# Side-chain substitutions in a minibinder against a flavin-nucleotide-binding protein

The target was a flavin-nucleotide-binding protein from Lactobacillaceae.

Target sequence: MRRTEREVTESVTLQQIVQDGRTLNLAINDTPAPYVVPVNYGYEYDADYKLHLYIHGAPAGKKRDLIAANPNVSFSIVANAKLFVPEDPQQLSHFSTLYQSVLGTGTATLVDDLKEKEHALRLLLKHETGEDLPGEIKQHDLEYVGVIRVDVEQLTGKQHRE

Starting binder: DEEFKGATQEQLLRILPIFKEKAKEYAKENGGDHYQMFSAIYSLFYDGADKEEYIPFFLKVLQKIFKRFFGYSDEEFLALVFQ

Backbone model:
Amino acid sequence: MRRTEREVTESVTLQQIVQDGRTLNLAINDTPAPYVVPVNYGYEYDADYKLHLYIHGAPAGKKRDLIAANPNVSFSIVANAKLFVPEDPQQLSHFSTLYQSVLGTGTATLVDDLKEKEHALRLLLKHETGEDLPGEIKQHDLEYVGVIRVDVEQLTGKQHRE
Amino acid sequence: DEEFKGATQEQLLRILPIFKEKAKEYAKENGGDHYQMFSAIYSLFYDGADKEEYIPFFLKVLQKIFKRFFGYSDEEFLALVFQ
């Protein structure tokens, strides 16, 4: 039986969860309650194996205003979720959800540099589609995109596997 | 071998308005931040449509977007392009 919840601390497994995730739940400080929003993301690991997330959206708005006021954010990613069906389906208490997840914290930066925006868009599309874009991205196409970089400071994981 | 080999500028330019409308529908249901990503992609592909060598790559990206976000099968997207 492999249906146990486990902490994930291994770098390779954390990286696989980030790769397999589709959306990220971003939590931003706000009053009276945190502002939580699902976003699509791109990502990369730097030479020191630190995770950097890129989030896109409007060039102005509530998310960006809140980050400007307090850049400390947290997030979650859930990947590979599915229903576990027991060998005996009459054992209803043994049905469960299999999943992997990461929880993280970091510092958000509002990206203004157009070359960094191009980098962010390419990372997003690579994550979403697996494809590298051909050609050049014109400066005009980048001016209307809001980019937020999250430099991840802490990352922990859990998985509940078969 | 190549699903979009021989696809034309006219075919891409016909798909792009459909993509824009689907992106607007998706944003209404899922939040406006997705629309900014899709709008940037729309502009990029529209501006690059005069380069015939890019057209198969653009349609491949759109196929994956239509599948992931708009609920199309790969076959439905191919029919949309080649009808």

All structures and effects on binding were computed predictions, not measurements.

## Helices 2 and 3 along the target's Leu125–Pro134 stretch

The first candidate put lysine in place of the binder's Ile41, tyrosine in place of Phe57 and tyrosine in place of Lys64. The originals had met target Leu125, Pro134 and the Thr129/Glu131 pair, respectively. The predicted verdict was detrimental. No reliable binding mode emerged and no single substitution could be blamed, so the starting design stayed.

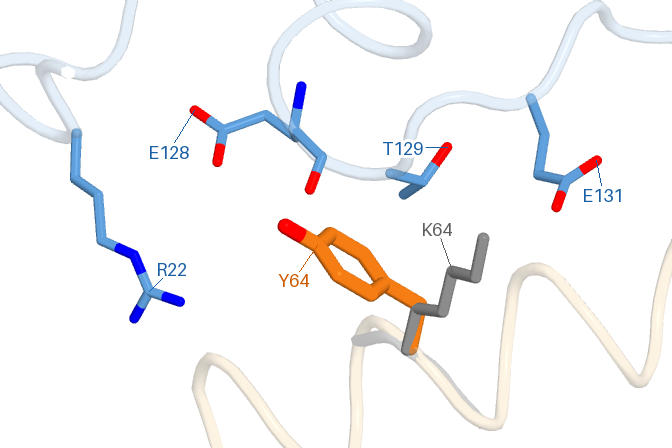
Tyrosine (new, orange) in place of Lys64 (old, gray), overlaid on the earlier pose, with target Arg22, Glu128, Thr129 and Glu131 (blue). Dashes in these pictures mark polar contacts in a single prediction; the text follows the consensus of the predictions, so the two can differ.

Next came tyrosine in place of Phe45, a helix 2 residue resting against target Leu133. The modelled grip loosened. The binder could not be placed confidently, perhaps because a hydroxyl suited this nonpolar contact poorly.

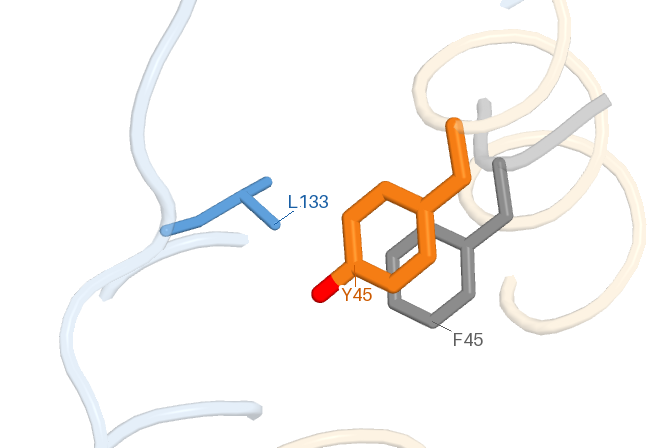
Tyrosine in place of Phe45, with target Leu133.

With tyrosine in place of Phe58, which lay against target Pro134 from helix 3, the binder was predicted to grip far better. The ring now also reached target Leu133, and a hydrogen bond to the Pro134 backbone probably anchored it to that loop. This became the best design so far.

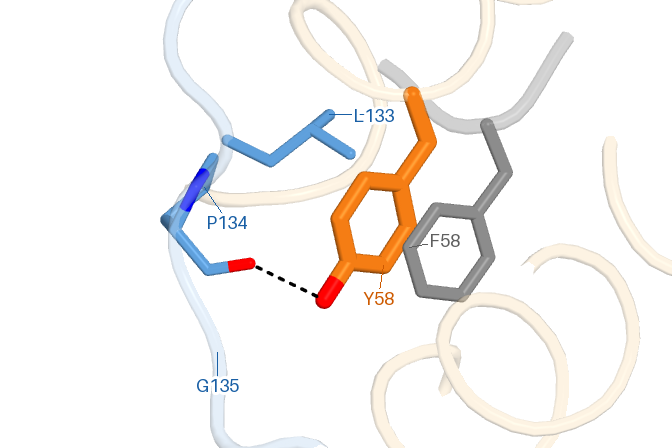
Tyrosine in place of Phe58, with target Leu133, Pro134 and Gly135.

Leucine went in place of Ala40, which had only grazed target Leu121 and Val145 from helix 2. The computed effect was inconsequential, and alanine stayed. Leucine engaged both residues and target Asp141, but binder Tyr58 lost its hydrogen bond, possibly cancelling the gain.

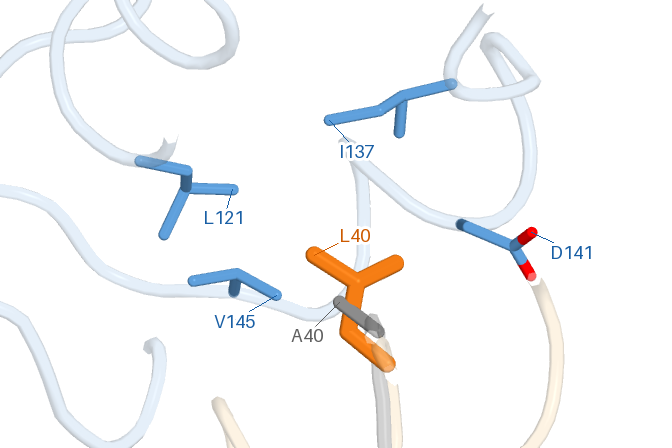
Leucine in place of Ala40, with target Leu121, Ile137, Asp141 and Val145.

Histidine in place of Tyr54 altered a helix 3 contact with target Pro134 and Gly135. The expected grip was much as before, and tyrosine was retained. The smaller ring still met Pro134, which may have been enough.

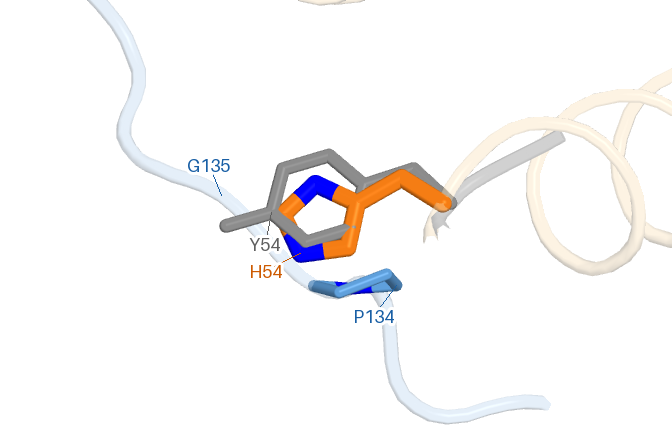
Histidine in place of Tyr54, with target Pro134 and Gly135.

With glutamate in place of Tyr58, the partner of target Leu133 and Pro134, the modelled binder gripped far worse. It found no dependable pose. Both aromatic residues had fared better here, suggesting that this patch favored a ring over a charge.

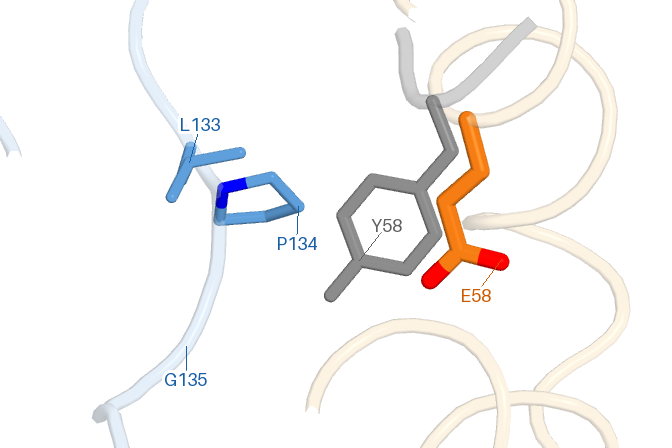
Glutamate in place of Tyr58, with target Leu133, Pro134 and Gly135.

## Around the target's charged Glu128, Glu131 and Lys138

One candidate combined serine in place of Asp33, methionine in place of Ala40 and arginine in place of Ile41. Asp33, in a loop, had contacted target His56, Gly57 and Lys63, while Ala40 brushed Leu121 and Ile41 met Leu125. The combination was predicted to be strongly detrimental. Arg41 formed a salt bridge with target Glu128, but binder Asp47 lost its bridge to Lys138, and Ser33 gave up aspartate's contacts. Those losses, or a charge beside Leu125, could have been responsible.

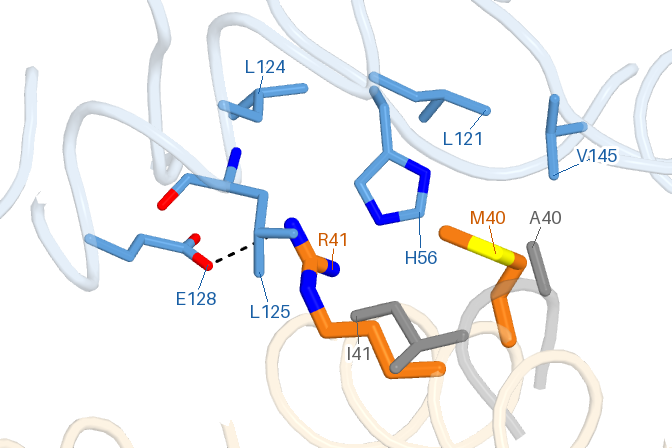
Arginine in place of Ile41 and methionine in place of Ala40, with target Leu121, Leu125 and Glu128.

Glutamine in place of Phe69 changed a helix 3 residue lying against target Glu128. The computed hold weakened. Glutamine hydrogen-bonded to Glu128, while binder Arg68 lost its salt bridge there. The new bond apparently could not replace that pairing and the ring's broad surface.

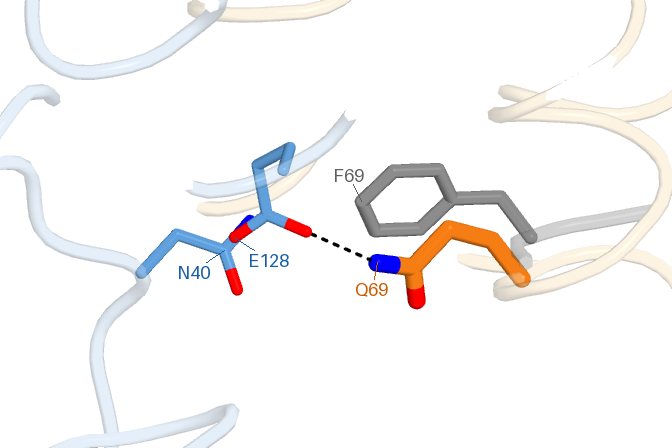
Glutamine in place of Phe69, with target Asn40 and Glu128.

On helix 2, binder Asp47 formed a salt bridge with target Lys138 and sat near the like-charged Asp141. With leucine in its place, the predicted grip was far worse. No convincing complex formed, suggesting that this charged edge needed a polar partner more than relief from repulsion.

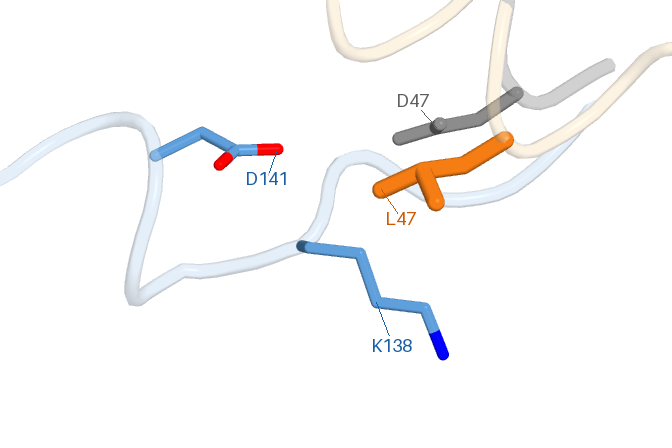
Leucine in place of Asp47, with target Lys138 and Asp141.

Leucine was then tried in place of Lys64, which reached from helix 3 to hydrogen-bond with the target's Thr129 backbone and pair with Glu131. The modelled effect was highly detrimental. Leucine still touched Thr129 but could make neither polar interaction, so the charged tip was probably what mattered.

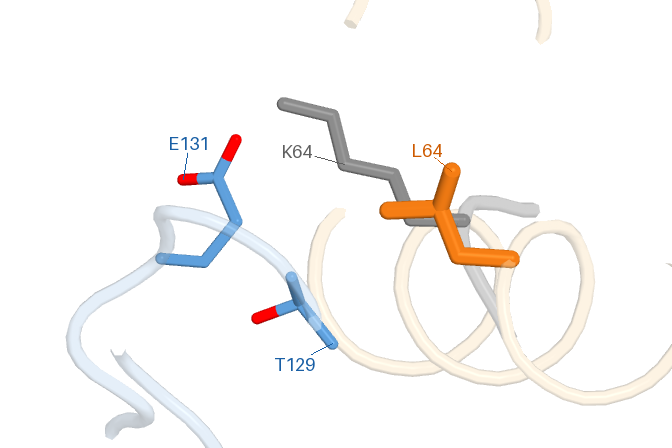
Leucine in place of Lys64, with target Thr129 and Glu131.

## The target's Glu131–Ile137 loop and adjoining helix

Glutamine went in place of Leu44, which nestled from helix 2 against target Leu133, Gly135, Glu136 and Ile137. The expected grip loosened sharply. The pose became uncertain, plausibly because an amide was costly to bury between leucine and isoleucine.

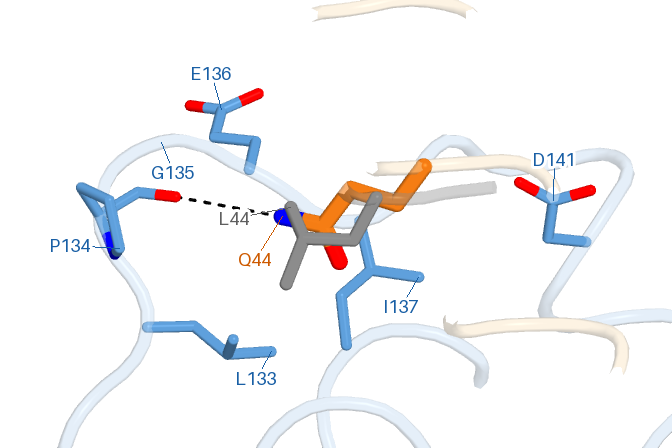
Glutamine in place of Leu44, with target Leu133, Gly135, Glu136 and Ile137.

Another candidate carried leucine in place of Ser43, tryptophan in place of Phe57 and valine in place of Arg68. On the target, Ser43 had skimmed Asp141, Phe57 had met Pro134, and Arg68 had lain against Arg22 while bonding to Glu128. This binder was predicted to hold far worse. Tryptophan spread across target Glu131 to Pro134, but valine kept only Arg22. Losing the Glu128 bonds may have outweighed the added surface, though no substitution was isolated.

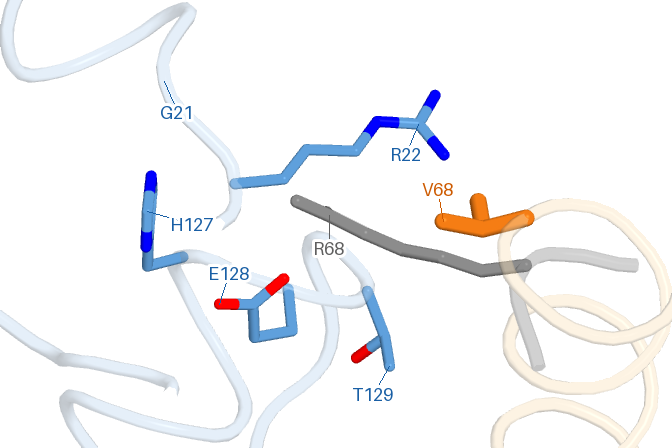
Valine in place of Arg68, with target Arg22, Glu128 and Thr129.

Leucine in place of Phe57, the helix 3 neighbor of target Pro134, was tried alone. The computed verdict was strongly beneficial. Leucine kept Pro134 and added target Glu131, while binder Val61 reached Thr129. The smaller side chain may have let the helix settle better, although binder Leu44 lost some loop contacts. Leu57 joined Tyr58 in the best design so far.

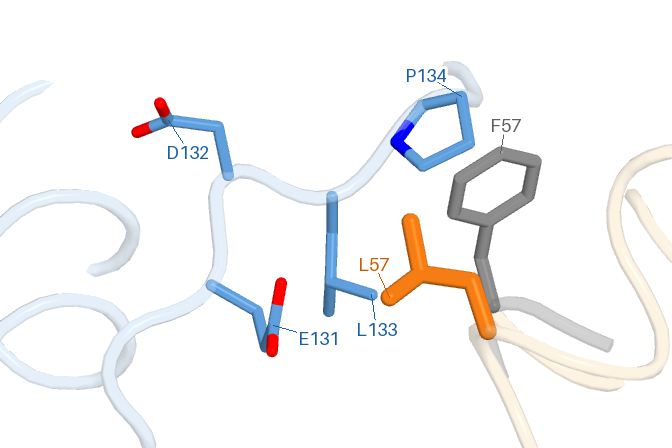
Leucine in place of Phe57, with target Glu131, Asp132, Leu133 and Pro134.

The binder then received asparagine in place of Gly48, glutamine in place of Ile65 and tyrosine in place of Phe69. Gly48 had lacked a steady partner, Ile65 had scarcely reached target Leu125 and Thr129, and Phe69 had leaned on target Asn40 and Glu128. The predicted grip tightened, and all three were carried forward. In a shifted pose, Asn48 hydrogen-bonded to the target's Glu136 backbone, and Gln65 and Tyr69 to Glu128. Unlike the earlier glutamine at 69, tyrosine added its bond while keeping a ring. That may have helped, but the credit could not be divided.

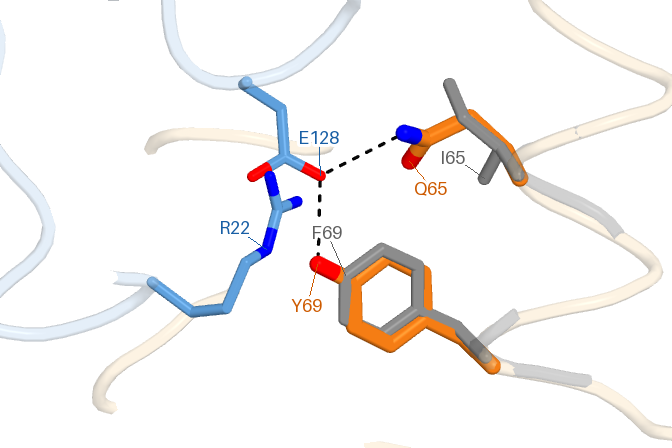
Tyrosine in place of Phe69 and glutamine in place of Ile65, with target Arg22 and Glu128 and the old binder overlaid on the new pose.

## The start of helix 2, by the target's Asn40 and His56

Asparagine in place of His34, serine in place of Met37 and tyrosine in place of Asp47 came together. On the target, His34 had hydrogen-bonded to Asn40, Met37 had sat among Asn40, His56, Leu124, Leu125 and Glu128, and Asp47 had touched Lys138. The modelled binder gripped far worse, with no trustworthy pose. Emptying methionine's pocket was one plausible cause, and losing Asp47 another.

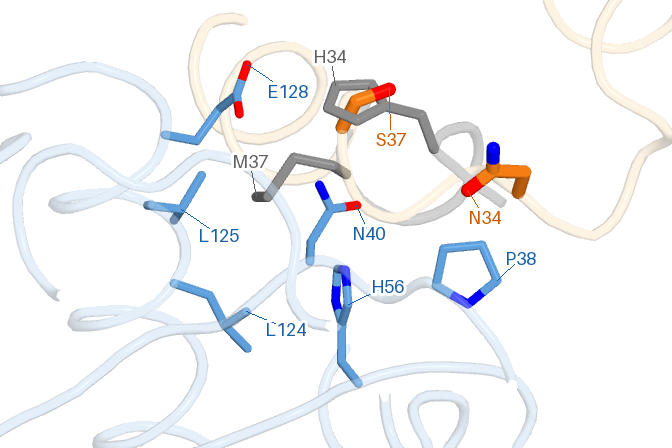
Serine in place of Met37 and asparagine in place of His34, overlaid on the earlier pose, with target Asn40, His56, Leu124 and Leu125.

Aspartate went in place of Gln36, which rested on target His56 and Gly57. The predicted effect was negligible, and glutamine stayed. Aspartate kept only His56, suggesting that the Gly57 contact contributed little.

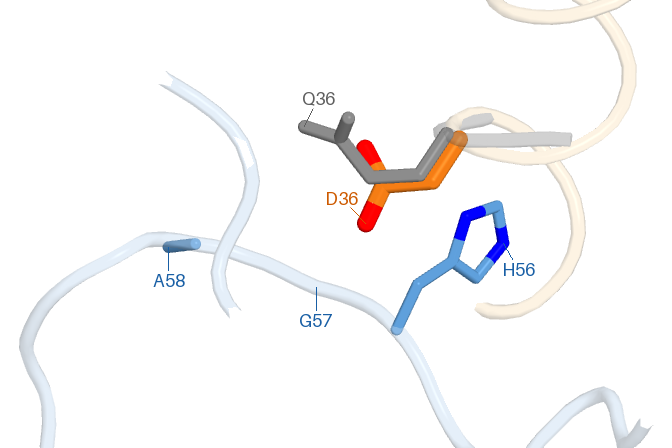
Aspartate in place of Gln36, with target His56, Gly57 and Ala58.

## The whole interface

The best design overall carried Asn48, Leu57, Tyr58, Gln65 and Tyr69. It had a confidently modelled interface and was predicted to bind far better than the start.

Final binder: DEEFKGATQEQLLRILPIFKEKAKEYAKENGGDHYQMFSAIYSLFYDNADKEEYIPLYLKVLQKQFKRYFGYSDEEFLALVFQ

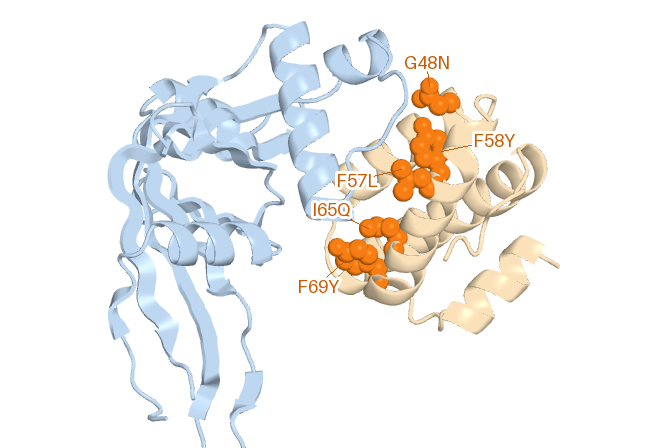
The final complex, with the target pale blue, the binder pale orange and side chains differing from the start as orange spheres.

The predictions favored a binder that covered the target's Leu133–Pro134 patch with nonpolar side chains: leucine at binder positions 44 and 57, phenylalanine at 45, and at 58 a tyrosine that also bonded to the target's backbone. Around that patch they favored Lys64 opposite target Glu131 and Asp47 beside target Lys138. Hydrogen-bond donors at binder positions 48, 65 and 69 were supported as a group, preferably with a ring at 69. The case for keeping binder His34, Met37, Ile41 and Arg68 rested only on combined substitutions, while positions 36, 40 and 54 each tolerated the one substitution tried alone.

The changes to avoid, by these predictions, were added polarity at 44 or 45, a negative charge at 58, and a hydrophobic side chain in place of the charge at 47 or 64. Extra contact surface alone did not reliably improve predicted binding.